Substitutions in a helical minibinder against a Brachyspira tetratricopeptide repeat protein

Target sequence (possibly one domain of the protein): MYLNHYEVNKEENKESLTQAEKYLNEGLKLYPNNFELINNYGMLLYFKYKENKKTVDLNNSEIYLKKAIDDSRIKEDIGETYYYLHLVYNEYAKLDENINGYSKEECKNKSDKYLQNSKDLGYKHFMEK

Starting binder, 77 residues: MSERERERERERERVEEFLRLALKYFSAEAQGKNKEQRRIYSKARRRAERLLNNDGVSVDELVKAASYLARLFILFN

Backbone model:
Amino acid sequence: MYLNHYEVNKEENKESLTQAEKYLNEGLKLYPNNFELINNYGMLLYFKYKENKKTVDLNNSEIYLKKAIDDSRIKEDIGETYYYLHLVYNEYAKLDENINGYSKEECKNKSDKYLQNSKDLGYKHFMEK
Amino acid sequence: MSERERERERERERVEEFLRLALKYFSAEAQGKNKEQRRIYSKARRRAERLLNNDGVSVDELVKAASYLARLFILFN
């Protein structure tokens, strides 16, 4: 029964982003300052928020995306990172409560600035057709 | 073999295991979204497998390959 339960749970562990989150958490324990892992984790938390609407995931997405920018080297592509910060601040601007210390208008302005930063770095988001 | 060489060998083994887990968890065959996504993932998978067989590849490159597989899973699902 124990092994059968494990095998059933393994197959049911295909829920949305759960497997990627577990994997990235393990990676970040080993390589806590790796740009690619940090950036991907920030992106994943944004998508988790879009599915569950838990604001803690939105806040943590912002934290990791900003850490990725602070830790990036000159050759790394942070245009995508700015694009996801733009998306995060769009979501902050929709909230009725001021959970990050900024007004709705301030969040919209920051979102617009992050989008411009992304464009200035030449990033073209392939998911927008 | 020096202790530092043993530590580098253990680190290499850990990152190789990490990449093998990505190959296991993020198989494009299990996802089956469309032909283009499966082709992109298959190319990334084969590259990761080649990197695993190359003793000269850095730990950083192996971590990048593992992260790239996870990124494709996030974006394609």

The site was a mostly helical surface of the target. The binder's first helix lay along target Q19, Y23 and G27 and reached the loop residue Y31. Its third helix crossed target E36 and N40 and ended near E80 and a nonpolar patch formed by A20, M43, L44, F47 and F126. All structures and binding outcomes here were computed, and none was measured. Each variant was made from the best design so far and compared with it.

Variant 1. R71L replaced a third-helix arginine that lay against target N40 and formed a salt bridge with target E80. It was predicted to destabilize the complex severely, and no reliable pose emerged. Leucine cannot pair with a carboxylate, so the missing positive charge was a likely cause.

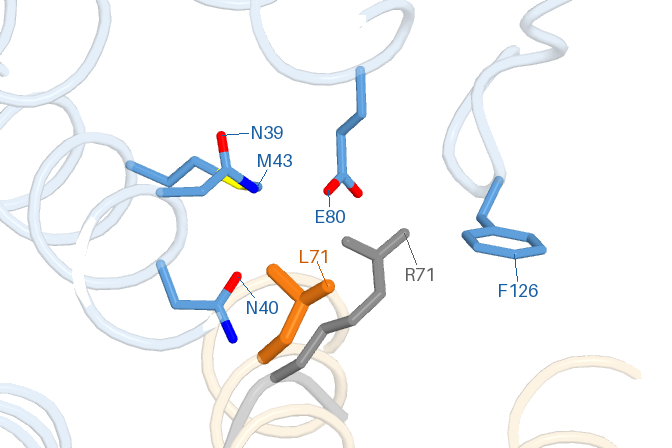
R71L near target N40, M43 and E80, with the old side chain gray, the new one orange and target residues blue. Each close-up shows one of several predicted models, with close polar atoms joined by dashes; a bond that most other predictions lack is treated as absent in the text.

Variant 2. F73L exchanged a third-helix ring that rested on target A20 for a branched aliphatic side chain. The variant came out behind in the prediction. L73 still reached A20, but binder F26 lost target A20 and Y23, and binder K64 lost target E36. New contacts from binder I74 and N77 apparently did not compensate. The ring may have helped position its neighbors.

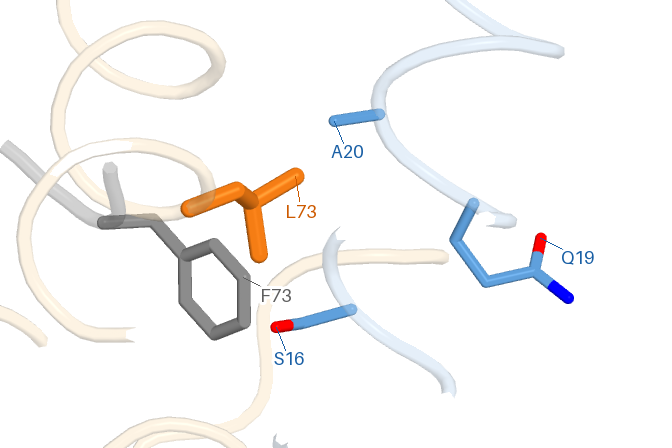
F73L beside target S16, Q19 and A20.

Variant 3. F26W, V63T, A66N and F73T were made together. Binder F26, in the loop after the first helix, had touched target A20 and Y23. On the third helix, V63 had met target Y31, A66 had grazed Y23, and F73 had met A20. Predicted binding was much weaker, with no dependable placement. Polar groups at nonpolar contacts or the larger ring could have been responsible, but the effects could not be separated.

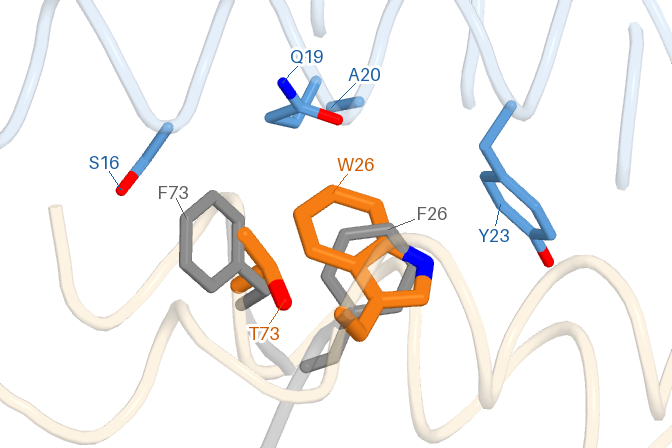
F26W and F73T with target S16, Q19, A20 and Y23.

Variant 4. F18V shortened a first-helix residue that spanned target Y23, G27 and L37 and made a backbone hydrogen bond to Y23. The change was computed to be highly unfavorable, leaving the pose uncertain. Glycine leaves a hollow on a helix surface, and valine was probably too short to cover the one at G27 as a ring did.

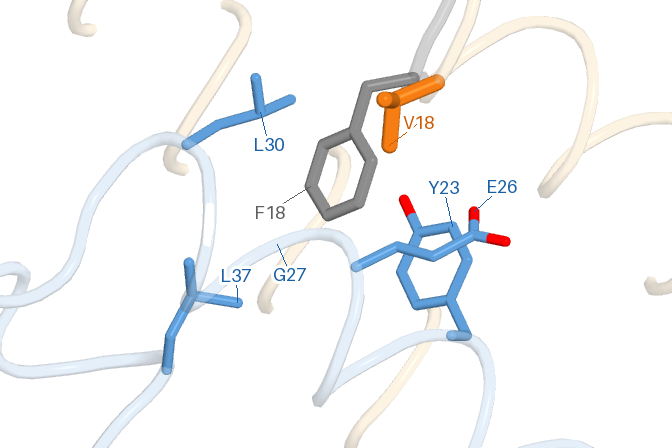
F18V, laid onto the earlier design's pose, with target Y23, G27 and L37.

Variant 5. Y25H, V63Y, K64E and I74M altered both contacting helices. Binder Y25 had touched target Q19, V63 had touched Y31, K64 had touched E36, and I74 had sat among A20, L44 and F47. This variant fell far behind in the prediction and had no trustworthy pose. A glutamate beside target E36 may have been repelled, though no single substitution could be blamed.

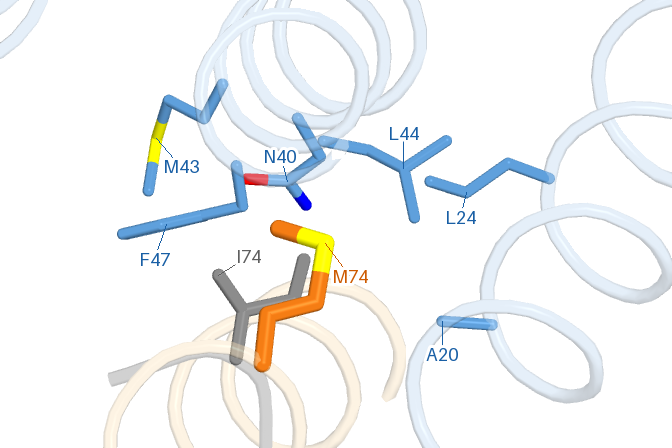
I74M among target A20, M43, L44 and F47.

Variant 6. A66G removed a third-helix methyl group that only brushed target Y23. It was predicted to stabilize the complex, and this became the best design so far. G66 remained marginal to the interface, but binder E11 gained a hydrogen bond to target Y31, and binder S67 reached target L37. Binder F18 traded target L37 for E26, and binder F73 left target A20. Glycine usually costs helix stability, but here the extra room may have let the binder settle differently.

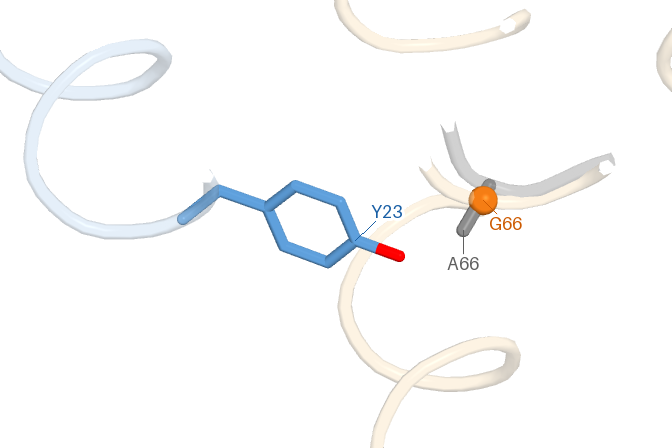
A66G next to target Y23.

Variant 7. E11N, V15I, K64I and S67K came as a set. Binder E11 had hydrogen-bonded to target Y31, V15 had leaned on the same ring, and K64 had touched target E36. Binder S67 had sat against target E36 and L37, hydrogen-bonding to the E36 backbone and to N40. The set was predicted to weaken binding sharply, and no pose could be trusted. Crowding by lysine at 67 was one possible cause.

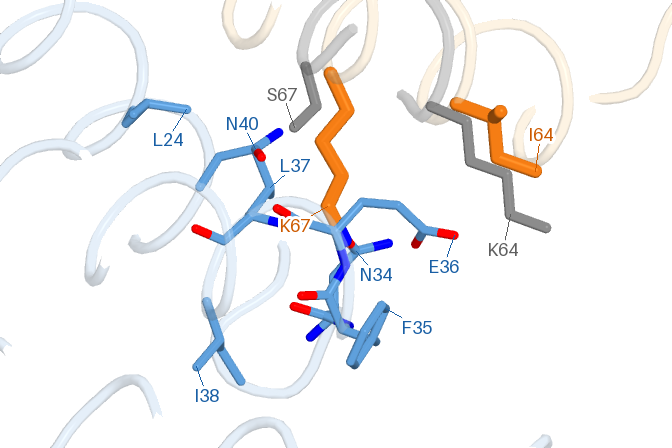
S67K and K64I, laid onto the earlier design's pose, near target E36, L37 and N40.

Variant 8. S67L changed only that serine, tucked against target E36, L37 and N40. The variant was predicted to bind far worse. Leucine touched E36 and L37 but made none of the hydrogen bonds. Binder V63, A70 and R71 also lost target L37, L24 and N40, respectively, suggesting that the added bulk propped the third helix away.

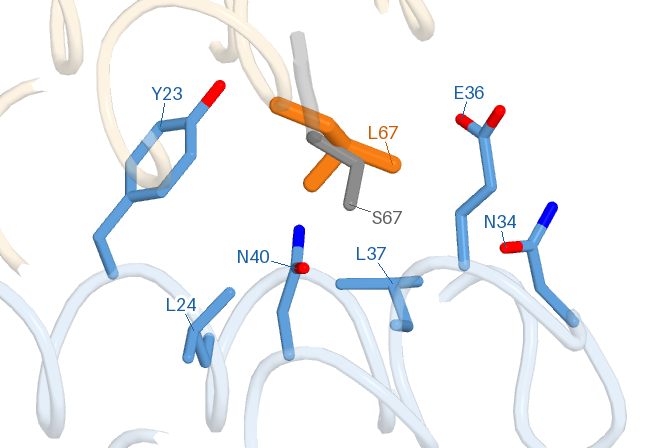
S67L with target L24, E36, L37 and N40.

Variant 9. R14Q replaced a first-helix arginine that scarcely reached target L30. It came out ahead in the prediction and was carried forward. Q14 settled against L30, and binder F18 gained target Y31 and L37 while releasing E26. The hydrogen bond from binder E11 to target Y31 disappeared. A shorter, neutral side chain probably suited this leucine and tyrosine edge better.

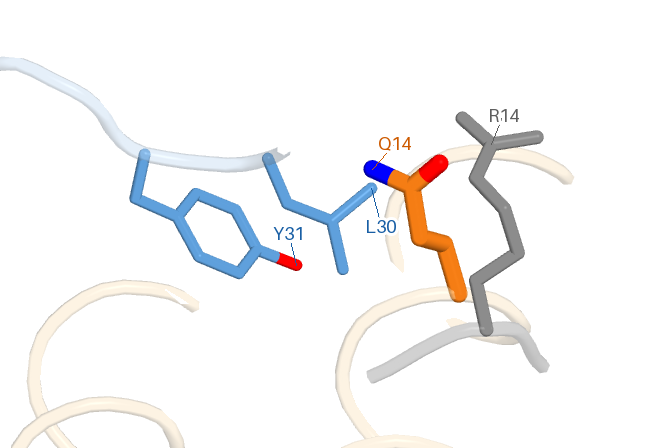
R14Q beside target L30 and Y31.

Variant 10. D55P put proline in the loop before the third helix, where the aspartate had no persistent contact with the target. Predicted binding was essentially unchanged, and the substitution was not kept. P55 also stayed clear of the interface.

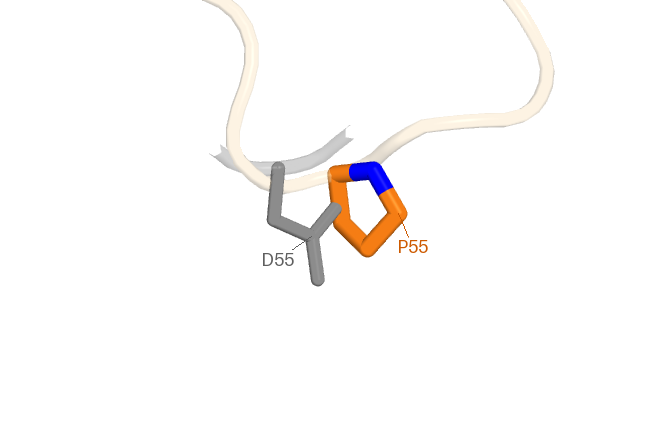
D55P, with no target residue close enough to be drawn.

Variant 11. F18Y, K43V, R71K and N77A were combined. Binder F18 had covered target Y23, G27, Y31 and L37, and R71 had met target N40 and E80. Binder K43, on the second helix, had no lasting target contact, and the terminal N77 had skimmed target S16. The combination was predicted to strengthen binding and became the best design so far. Y18 added a hydrogen bond to the backbone of target Y23 and touched E26 in place of Y31. K71 kept the salt bridge and also reached target M43. V43 stayed away from the target, and A77 only brushed target N13 and S16. The contacts at 18 and 71 offered plausible explanations, but neither substitution was tested alone.

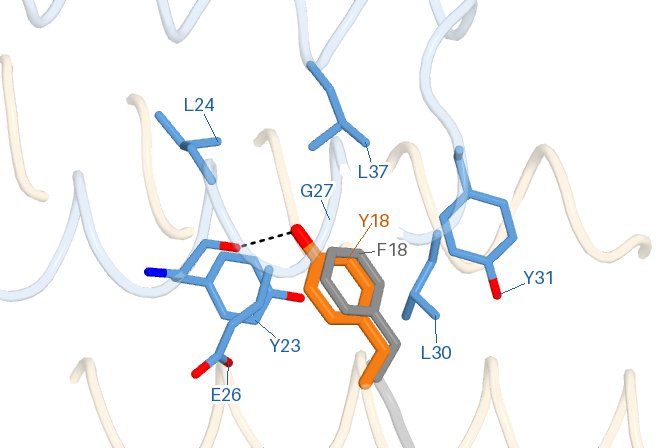
F18Y with target Y23, E26, G27, Y31 and L37.

Variant 12. S67I placed a beta-branched side chain where serine hydrogen-bonded to target E36 and N40. It was computed to be unfavorable. I67 touched E36, L37 and N40 without hydrogen bonds, while binder V63 lost target N34 and L37, and binder A70 lost target L24. Binder Y25 gained a hydrogen bond to target E26, but the third helix again seemed crowded.

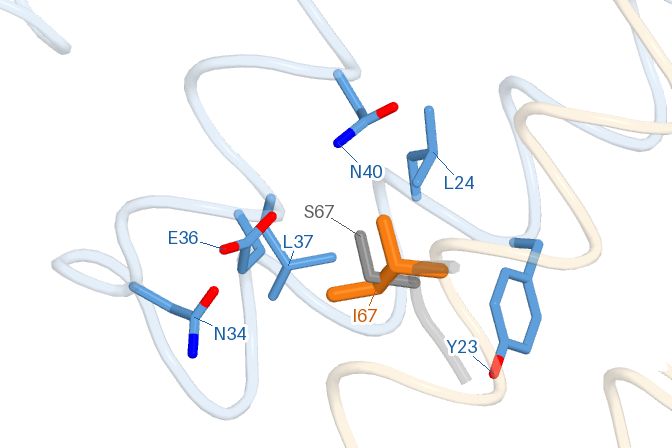
S67I with target N34, E36, L37 and N40.

Variant 13. S67Y offered a hydroxyl on a large ring at the same contact with target E36 and N40. The prediction put it far behind. Y67 touched E36 and kept only the backbone hydrogen bond to N40. Hydrogen bonds that the best design so far made from binder Q14 to target Y31 and from binder Y25 to target K22 were lost, as though the ring had shifted the whole binder.

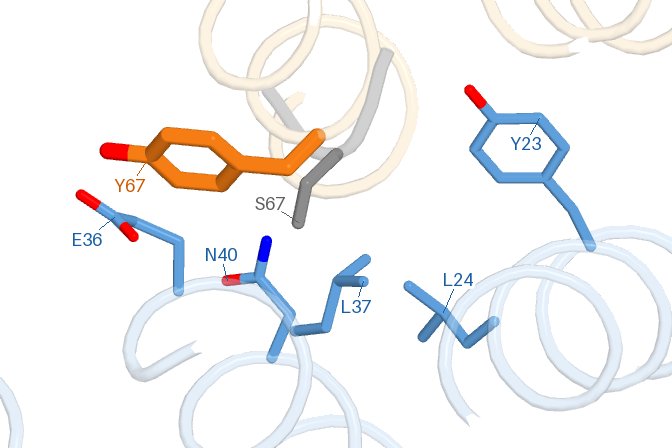
S67Y with target Y23, E36, L37 and N40.

Variant 14. Y18W, L21K, G66S and K71I all changed residues near the site. Binder Y18 had covered target Y23, E26, G27 and L37, L21 had rested on Y23, and G66 had grazed it. Binder K71 had paired with target E80. Together they were predicted to destabilize the complex greatly. W18 retained most of the tyrosine's contacts, S66 touched Y23, and K21 left Y23 for a salt bridge with target E26. I71 touched target N40 and M43 but lost E80. That loss echoed R71L, although the other substitutions may have contributed.

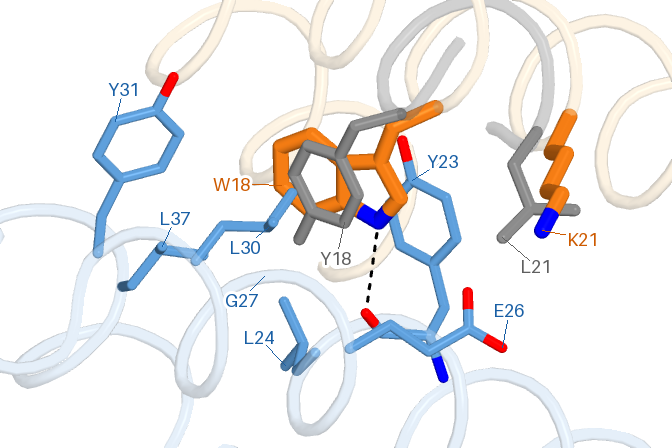
Y18W and L21K near target Y23, E26, G27 and L37.

Variant 15. L75I moved the branch point of a third-helix residue that contacted target M43, F47 and F126. The variant was predicted to bind worse. I75 kept M43 and F126 but missed F47, and the hydrogen bonds from binder Q14 and Y25 were lost. Leucine, branching farther from the backbone, probably fitted this patch better.

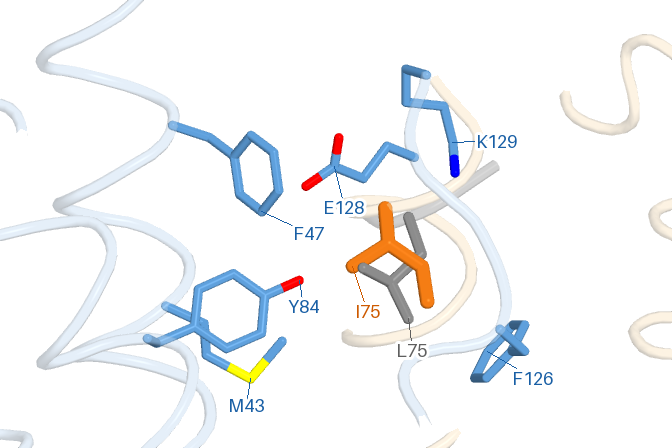
L75I against target M43, F47 and F126.

Variant 16. S67D introduced a carboxylate where serine hydrogen-bonded to target N40 and the E36 backbone. This was computed to be strongly unfavorable. D67 kept the backbone hydrogen bond to N40 but sat close to the negative charge of E36. Repulsion likely added to the cost of a larger side chain.

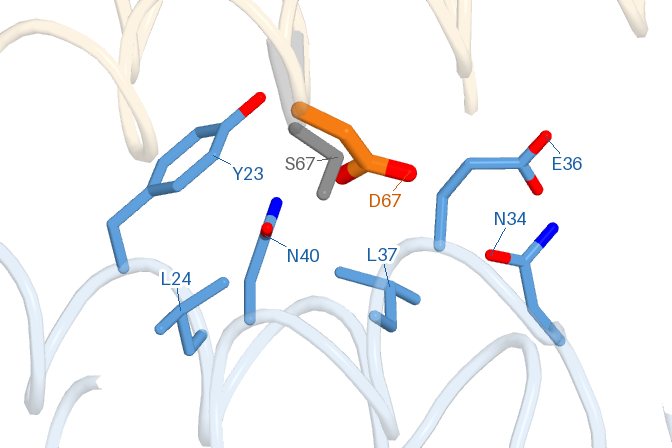
S67D with target E36, L37 and N40.

Variant 17. A77Y enlarged the binder's last residue, which had only light contact with target N13 and S16. The prediction came out about level, so alanine stayed. Y77 lay against target N13 and L17 and hydrogen-bonded to E51. Meanwhile binder Y25 lost target Q19 and binder V63 lost target N34, perhaps cancelling the gain.

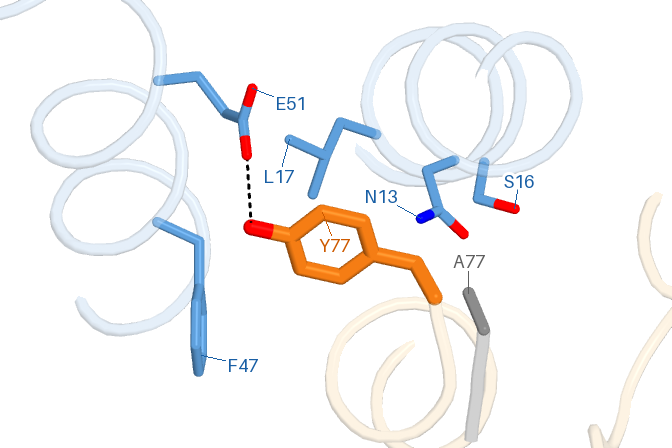
A77Y near target N13, S16, L17 and E51.

Variant 18. V63I added a carbon to a third-helix residue touching target Y31, N34 and L37. It made no clear difference to predicted binding and was not retained. I63 met the same residues, suggesting room for either side chain.

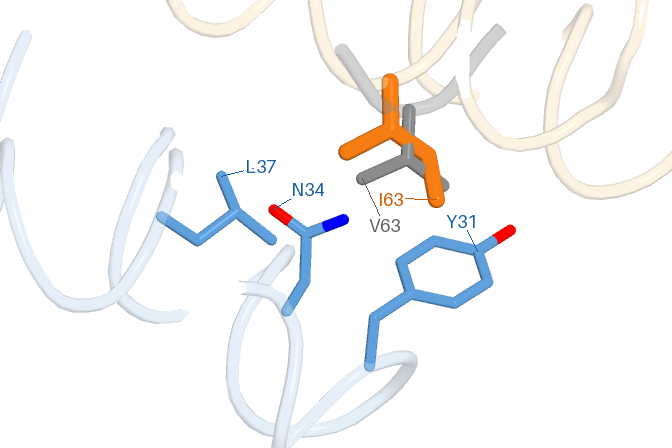
V63I with target Y31, N34 and L37.

Variant 19. L21I, F26L, G66A and S67A were made together. Binder L21 had touched target Y23, F26 had covered Q19, A20 and Y23, G66 had grazed Y23, and S67 had hydrogen-bonded to E36 and N40. The complex was predicted to be about as stable as before, and the set was not adopted. I21 and A66 touched Y23, while L26 had no sustained target contact. A67 fitted against target E36 and L37 and kept the backbone hydrogen bond to N40. Small size at 67 therefore seemed to matter more than the hydroxyl, although the other substitutions could have masked a cost.

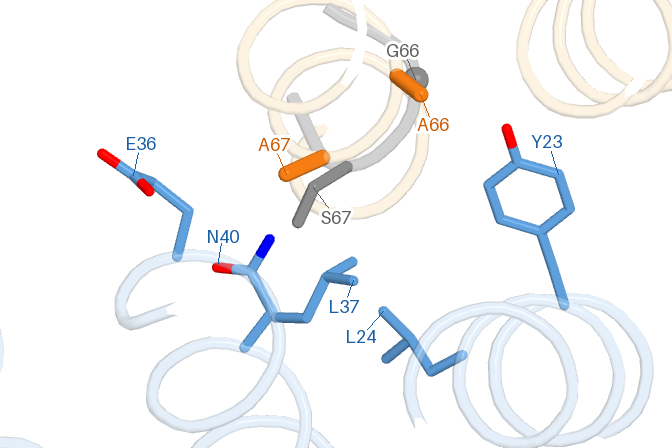
S67A and G66A with target Y23, E36, L37 and N40.

The best design overall was variant 11, which carried R14Q, F18Y, K43V, A66G, R71K and N77A. It was predicted to bind far better than the starting binder, with a confidently modelled interface.

Final sequence: MSEREREREREREQVEEYLRLALKYFSAEAQGKNKEQRRIYSVARRRAERLLNNDGVSVDELVKAGSYLAKLFILFA

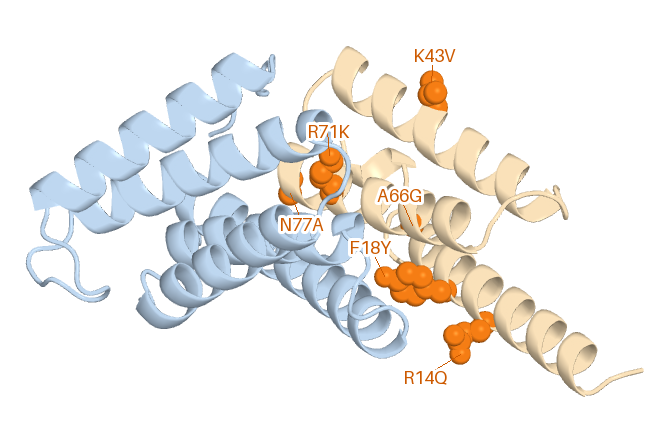
The whole final complex, with the target pale blue, the binder pale orange and the side chains that differ from the start as orange spheres.

Against this target, the predictions favored an aromatic ring at binder position 18, over target Y23, G27 and L37, and a positive residue at 71, facing target E80. Position 67 called for a very small side chain against target E36 and N40, with serine in the best design and alanine tolerated in combination. Glycine at 66 and glutamine at 14 each improved the prediction as single substitutions. Nonpolar residues completed the interface: valine or isoleucine at 63, phenylalanine at 73, and binder I74 and L75 on the patch around target F47. The changes tried at 55 and 77 mattered little on their own. The predictions argued against bulk or negative charge at 67, an aliphatic residue at 71, valine at 18, leucine at 73 and isoleucine at 75.